# Minibinder design against a Bacteroidota CBS domain-containing protein

Target sequence: MRVAVDSVTKYMAKKPITFRPDQSIHDVIQVLLKKRISGAPVLNEHDEIVGIISERDCLKVMVDSVYHNLPSGTVSDYMSHNVTTISDQKSIVEVASAFLNTNFKRFPVVNHEGKLVGQISRSDVLRAVKDMQSTTWQDVVERVVNDHTVIKENYKDVLKTRN

Starting binder: SMVEIKILIVRAALEQLRMLYKILKVFKKHLEDMIENNIPDEQNLQKSPNDMTPEEEVEMAKEIKKEYDKKIEQVEKDLEELEEEEAKL

Co-folded model of the target and the binder:
Amino acid sequence: MRVAVDSVTKYMAKKPITFRPDQSIHDVIQVLLKKRISGAPVLNEHDEIVGIISERDCLKVMVDSVYHNLPSGTVSDYMSHNVTTISDQKSIVEVASAFLNTNFKRFPVVNHEGKLVGQISRSDVLRAVKDMQSTTWQDVVERVVNDHTVIKENYKDVLKTRN
Amino acid sequence: SMVEIKILIVRAALEQLRMLYKILKVFKKHLEDMIENNIPDEQNLQKSPNDMTPEEEVEMAKEIKKEYDKKIEQVEKDLEELEEEEAKL
Repeated sequence: MRVAVDSVTKYMAKKPITFRPDQSIHDVIQVLLKKRISGAPVLNEHDEIVGIISERDCLKVMVDSVYHNLPSGTVSDYMSHNVTTISDQKSIVEVASAFLNTNFKRFPVVNHEGKLVGQISRSDVLRAVKDMQSTTWQDVVERVVNDHTVIKENYKDVLKTRN
Repeated sequence: SMVEIKILIVRAALEQLRMLYKILKVFKKHLEDMIENNIPDEQNLQKSPNDMTPEEEVEMAKEIKKEYDKKIEQVEKDLEELEEEEAKL
């Protein structure tokens, strides 16, 4: 028995830009700058999330290249390995709660195999919260009545009060 | 019997309404967090095309919170009324 709450998958952004761990870091820098994005998930050959590469990580690449004269590296050399994700089985309520416990603006969304299926933001949750605000006591009761077809007419009489 | 059916309906509605109340309180906390905090993005993921600016998020959160405050107050009244009705059964 539950109030209907939308799934994370209804509101998440699909098909974010991603990278592979073995890509040249310089190729990633060019994409991040051209597309003006702050960071992206890194996926292995099975589309499982293995890290996040960001503009902040790319600044380290520039320092290494300019000041230390180091050779080109790969995404895996610079990426963050500790990724906090949200399961695609979560409701928007659970996602909202997860944001409260973190300093994140966005989560990667993964399926039960760890494969990336999308990305959910605080903006997405805000839109979902706006959509839900219309639920009323009568809506809740009506769902109960519809689940018990035999009592539907009797319940309407109870709601009307006996005047 | 009609009394037994009424009891089942009222109790099922109470359980659903209590769940709705909990959900509304979580969403209200989320709205308050967005209004009160300039949250750094410690995971550094890309913005999606539909993401709002921080200023837009705060303004929208403030508007939605006004409606949630009204809704929570109404649900509290509905719970109190329905709990009184249950007590009479």

All structures and outcomes here come from computational prediction, so real binding may differ.

## The two helices

The first mutant is Leu20Phe/Asn50Gly. The binder's Leu20, in helix 1, rests on target Val3, and Asn50, in the loop between the helices, makes a backbone hydrogen bond to target Arg127. The modelled interface improves, and this mutant becomes the baseline. Phe20 lies against target Thr135, Thr136, Trp137 and Val140, while Gly50 keeps the backbone bond. The larger ring probably reaches more nonpolar surface, though glycine may contribute.

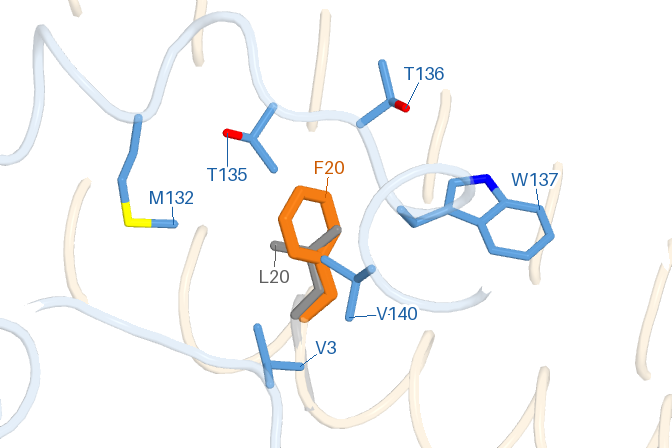
Leu20Phe, with the old side chain gray, the new one orange, and target residues including Val3, Trp137 and Val140 blue. These views use one predicted model apiece and draw its polar contacts as dashes; the description keeps to bonds found in a majority of the models.

In Ile23Thr/Asp33Ser/Ser48Asp, Ile23 starts against target Val3 and Val93, Asp33 touches target Leu100 and pairs with Arg122, and loop residue Ser48 hydrogen-bonds to target Gln119. Predicted affinity is about the same, so the baseline stays. Thr23 meets target Val93 and Met132, Ser33 trades the salt bridge for a hydrogen bond, and Asp48 keeps its bond despite the like charge of nearby target Asp124. The salt bridge appears dispensable in this combination.

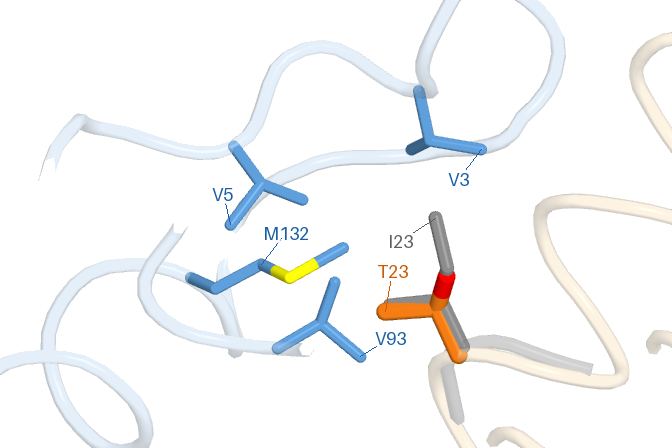
Ile23Thr with target Val3, Val5, Val93 and Met132.

Glu57Lys/Glu67Ile/Glu81Gln changes helix 2, where Glu57 hydrogen-bonds to target Ser123 and touches Leu126, Glu67 grazes target Gln133, and Glu81 forms a salt bridge with target Arg162. Predicted affinity falls sharply, and the mutant is dropped. It cannot be placed reliably on the target, so its contacts are unknown. Losing acidic groups beside a surface rich in arginine and lysine is a plausible cause.

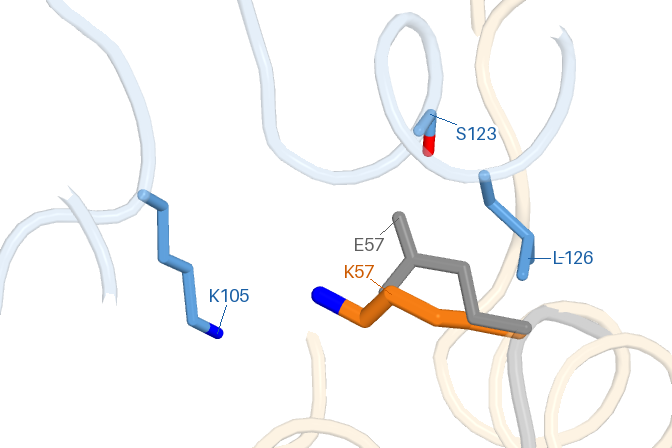
Glu57Lys, laid onto the earlier design's pose, with target Lys105, Ser123 and Leu126.

Ile9Val/Met60Phe alters both helices. Ile9 contacts target Ile151, Asn154, Tyr155, Val158 and Leu159, and Met60 lies on target Leu126 and Lys130. The modelled interface holds level, leaving the baseline in place. Val9 loses Asn154 and Phe60 keeps methionine's partners, suggesting that both sites accept other hydrophobic shapes.

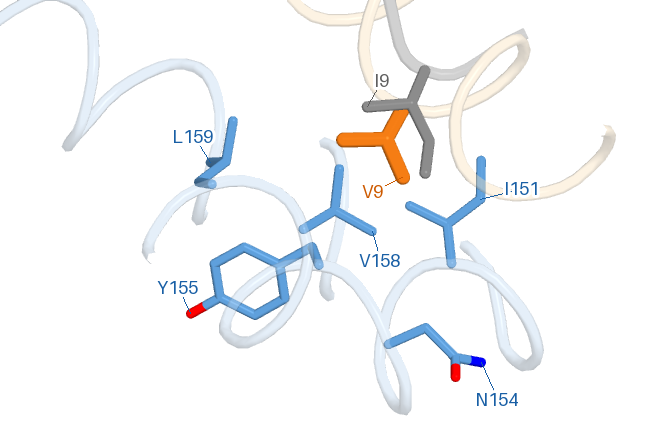
Ile9Val with target Ile151, Asn154, Tyr155, Val158 and Leu159.

## Positions 20 and 45 and their surroundings

Phe20His/Met52Thr replaces the ring on the target's Trp137 patch and a loop methionine that touches target Ser123 and Leu126, bonding to Ser123 through its backbone. The modelled interface deteriorates, and neither replacement is kept. His20 contacts target Met132 and Thr135 but leaves Trp137 and Val140, while Thr52 only brushes Ser123. Either the more polar ring or the lost backbone bond could be responsible.

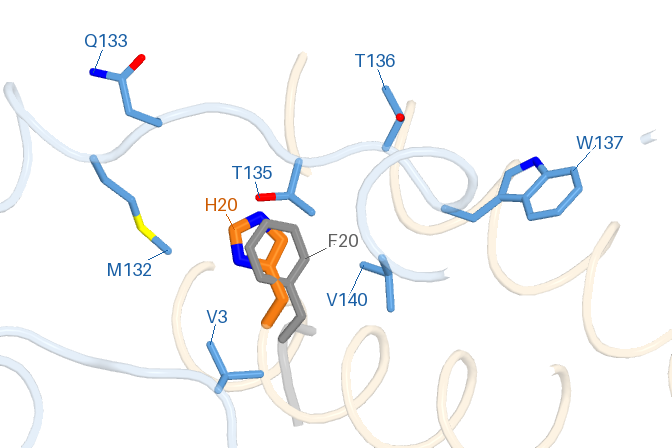
Phe20His with target residues including Met132, Thr135, Trp137 and Val140.

Leu45Tyr/Ser48Pro lies wholly in the loop. Leu45 sits among target Ala40, Pro41, Ile52, Arg106, Phe107 and Pro108, with backbone bonds to Ser38 and Arg106, and Ser48 bonds to target Gln119. Predicted affinity is lower, so the baseline stands. Tyr45 gains bonds to target Gly39 and Gln119 but loses Arg106 and Phe107, and Pro48 makes only glancing contact. Tyrosine may be too bulky for the pocket, or proline may constrain the loop.

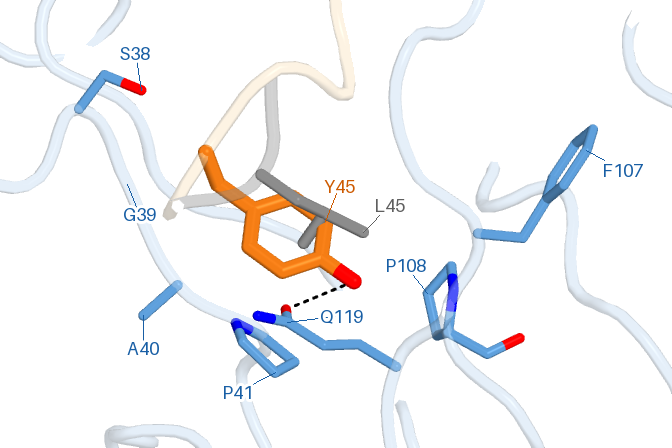
Leu45Tyr with target residues including Gly39, Pro41, Phe107 and Gln119.

Phe20Met/His30Ile acts on helix 1, where Phe20 covers the target's Trp137 patch and His30 meets target Ala96, Phe99 and Val125. Predicted affinity hardly moves, and the baseline is retained. Met20 touches only Trp137, and Ile30 contacts target Ala96 and Leu100. Nonpolar character may matter more at position 20 than the ring itself, unless Ile30 offsets a loss.

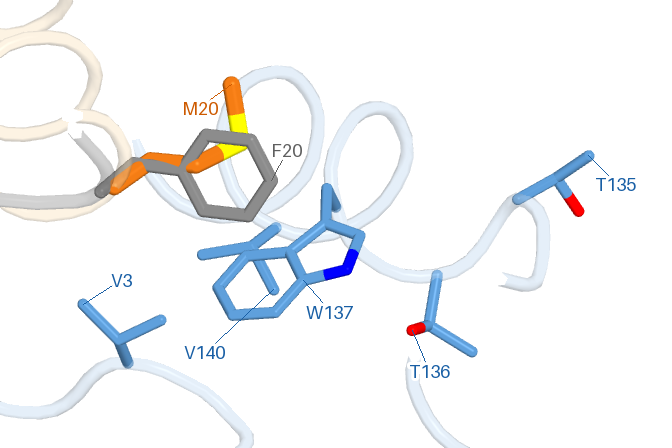
Phe20Met with target Val3, Thr135, Thr136, Trp137 and Val140.

In Glu15Arg/Phe27Leu/Leu45Glu, Glu15 has no lasting target contact, Phe27 lies on target Ile92, Val93, Ala96, Val129 and Met132, and Leu45 fills its pocket. Predicted affinity falls, and the mutant is set aside. Arg15 finds no partner, and Leu27 loses Ile92 and Ala96. Glu45 leaves the pocket, forming a salt bridge with target Arg106 and a backbone bond to Arg36. These probably cannot repay the hydrophobic packing lost at positions 27 and 45.

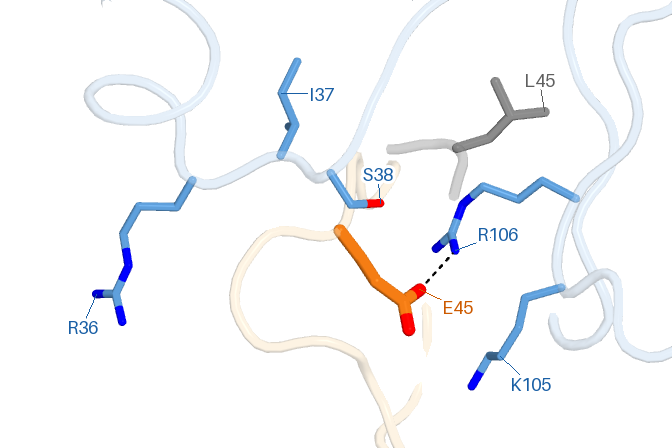
Leu45Glu, with the old binder laid onto the new pose, beside target Arg36, Ile37, Ser38, Lys105 and Arg106.

## Helix 1 and loop position 44

Ala12Arg/His30Phe replaces an alanine with no steady partner and the histidine facing target Ala96, Phe99 and Val125. Predicted affinity rises, making this the new baseline. Arg12 hydrogen-bonds to target His148, and Phe30 keeps histidine's neighbours while adding target Arg122 and Leu126. A large nonpolar ring likely fills this site better than histidine or isoleucine, but its effect cannot be separated from that of Arg12.

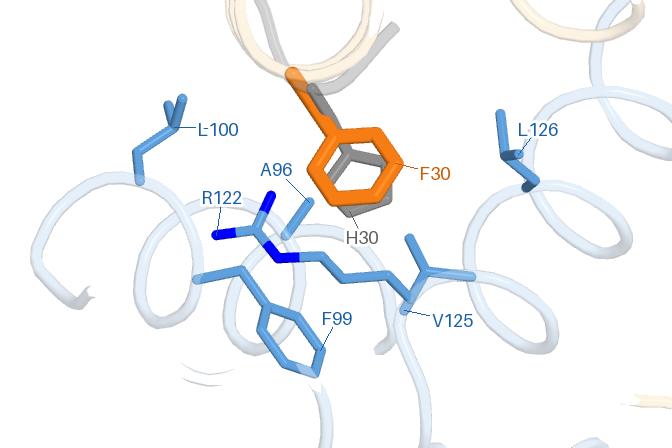
His30Phe with target Ala96, Phe99, Leu100, Arg122, Val125 and Leu126.

Glu15Phe/Asn44Asp changes the unengaged Glu15 and a loop asparagine that touches target Ser54. The modelled interface is essentially unchanged, and the baseline remains. Phe15 also makes no steady contact, while Asp44 keeps Ser54 and adds a salt bridge to target Arg56. Binder contacts with target Val150 and Val158 slip, possibly cancelling any gain.

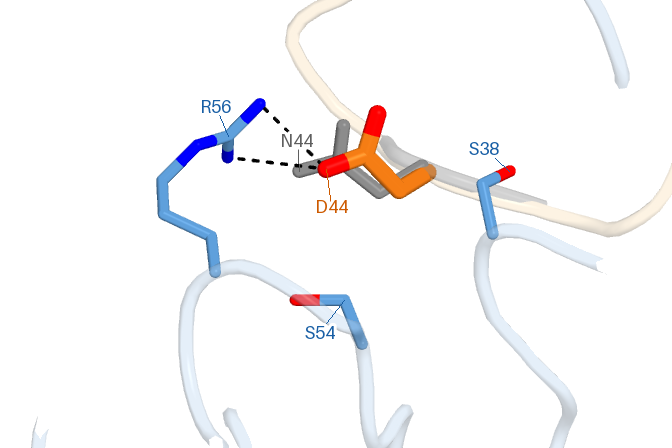
Asn44Asp with target Ser38, Ser54 and Arg56.

Ile9Val/Asn44Asp starts from Ile9 on target Ile151, Tyr155 and Val158, and Asn44 on target Ser54. Predicted affinity stays about level, so neither replacement is adopted. Val9 loses Tyr155, and Asp44 again pairs with target Arg56. That salt bridge brings no net benefit in either combination, perhaps because it competes with water.

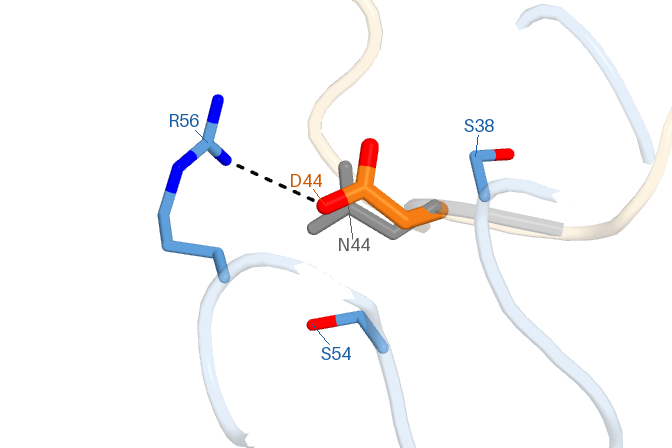
Asn44Asp, here accompanying Ile9Val, with target Ser38, Ser54 and Arg56.

## The ends of the loop

In Gln16Arg/Met52Pro, Gln16 of helix 1 initially bonds to the backbone of target Met1 and touches Val140 and Val144, while Met52 contacts target Ser123 and Leu126. The modelled interface deteriorates, and the baseline is kept. Arg16 meets only target Val141, and Pro52 scarcely reaches Ser123. Proline has no backbone NH to donate, which may explain the lost Ser123 bond, though arginine may also suit the valine patch poorly.

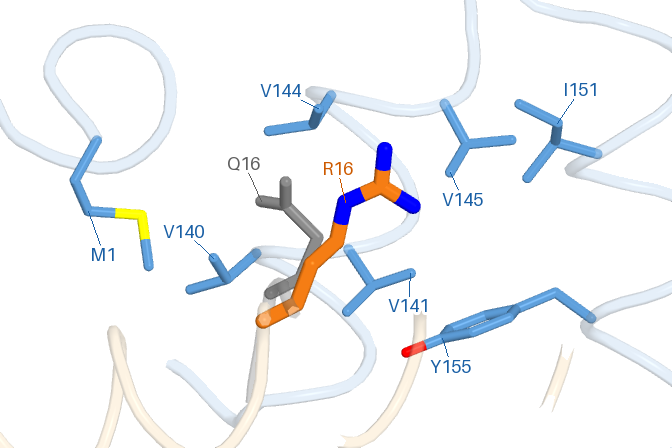
Gln16Arg with target residues including Met1, Val140, Val141 and Val144.

Ile39Ala/Asn44Glu/Glu57Arg replaces loop residue Ile39, which touches target Asn103, Lys105 and Arg122, along with Asn44 on target Ser54 and Glu57 on target Ser123 and Leu126. Predicted affinity is lower, and the mutant is discarded. The binder shifts position, leaving Ala39 without a steady partner and Glu44 and Arg57 with only faint contacts. As with Lys57, positive charge here may be unfavorable, though neither is tested alone.

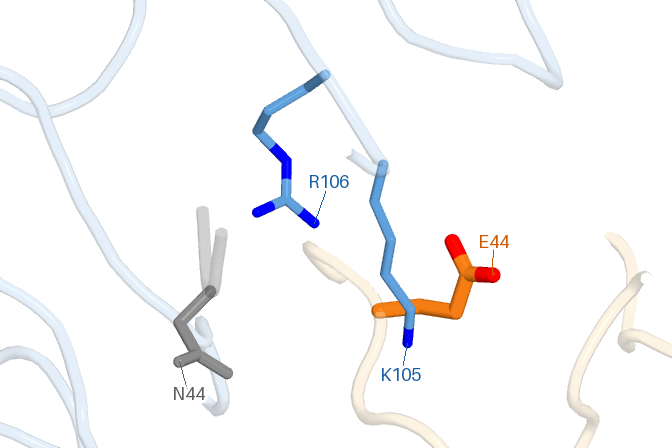
Asn44Glu, with the old binder laid onto the new pose, beside target Lys105 and Arg106.

Met2Ile/Leu17Val/Ile39Ala combines that alanine with helix 1 replacements. Met2 skims target Asn154 and Asp157, Leu17 touches target Trp137, and Ile39 contacts target Asn103, Lys105 and Arg122. Predicted affinity is higher, and this mutant takes over as the baseline. Ile2 has no steady contact, Val17 stays on Trp137, and Ala39 keeps only Asn103, to which binder Asn37 now hydrogen-bonds. These contacts do not clearly explain the gain, but they suggest position 39 needs little bulk.

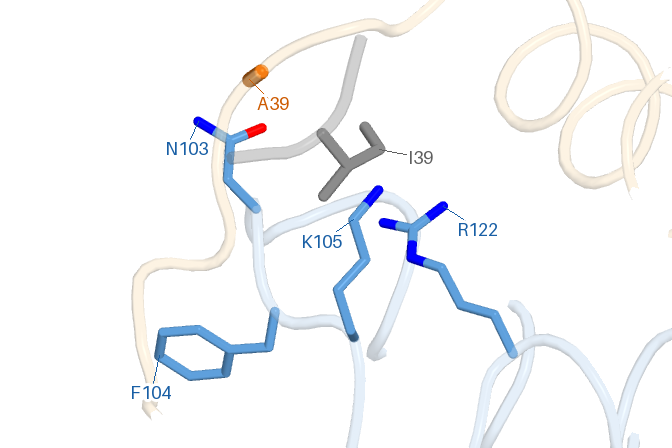
Ile39Ala with target Asn103, Phe104, Lys105 and Arg122.

Met52Ile/Glu85Asp changes the methionine that touches and backbone-bonds to target Ser123, plus a helix 2 glutamate with no steady partner. There is no appreciable change in predicted affinity, and the baseline stays. Binder Ile52 loses the packing but keeps the bond, and Asp85 remains unengaged. Since Thr52 and Pro52 both lose that bond, it may matter more than the side chain's contact.

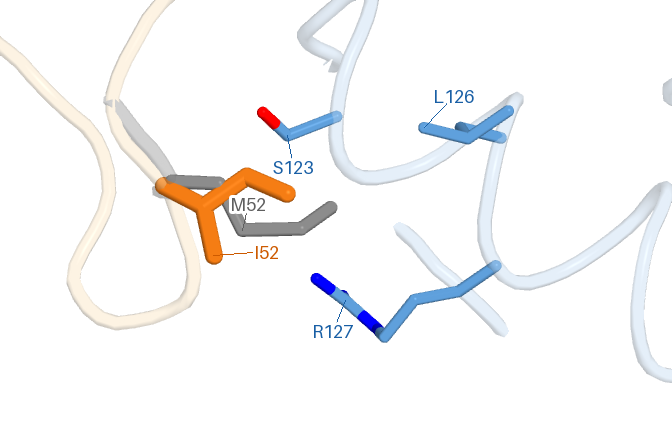
Met52Ile with target Ser123, Leu126 and Arg127.

## What the target wants

The best design carries Met2Ile/Ala12Arg/Leu17Val/Leu20Phe/His30Phe/Ile39Ala/Asn50Gly. Its interface is confidently modelled, and its predicted affinity is far higher than that of the starting binder.

Final binder: SIVEIKILIVRRALEQVRMFYKILKVFKKFLEDMIENNAPDEQNLQKSPGDMTPEEEVEMAKEIKKEYDKKIEQVEKDLEELEEEEAKL

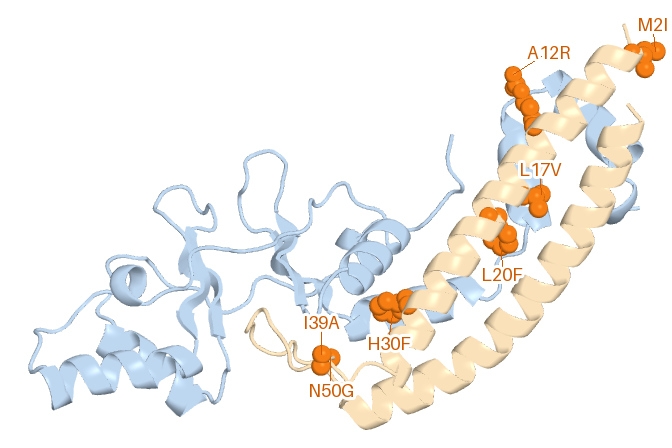
The final complex, with the target pale blue, the binder pale orange, and side chains that differ from the start as orange spheres.

The predictions favor a hydrophobic face on helix 1: isoleucine or valine at binder position 9, phenylalanine or methionine at 20 against target Trp137, and phenylalanine at 27 and 30 along the target surface from Ile92 to Phe99 and from Val125 to Met132. On helix 2, they favor keeping Glu57 beside target Ser123 and a bulky nonpolar residue at 60.

In the loop, they favor Leu45 in the pocket around target Pro41 and Phe107, and a residue at 52 that preserves the backbone bond to target Ser123. Binder Asp41, Glu42, Gln43, Gln46 and Asp51 supply much of the polar network, although none is varied.

Most evidence comes from combined replacements, so the cautions are tentative. The predictions disfavor tyrosine or glutamate at binder position 45, histidine at 20, threonine at 52, proline at 48 or 52, and positive charge at 57, especially with further loss of acidic residues from helix 2.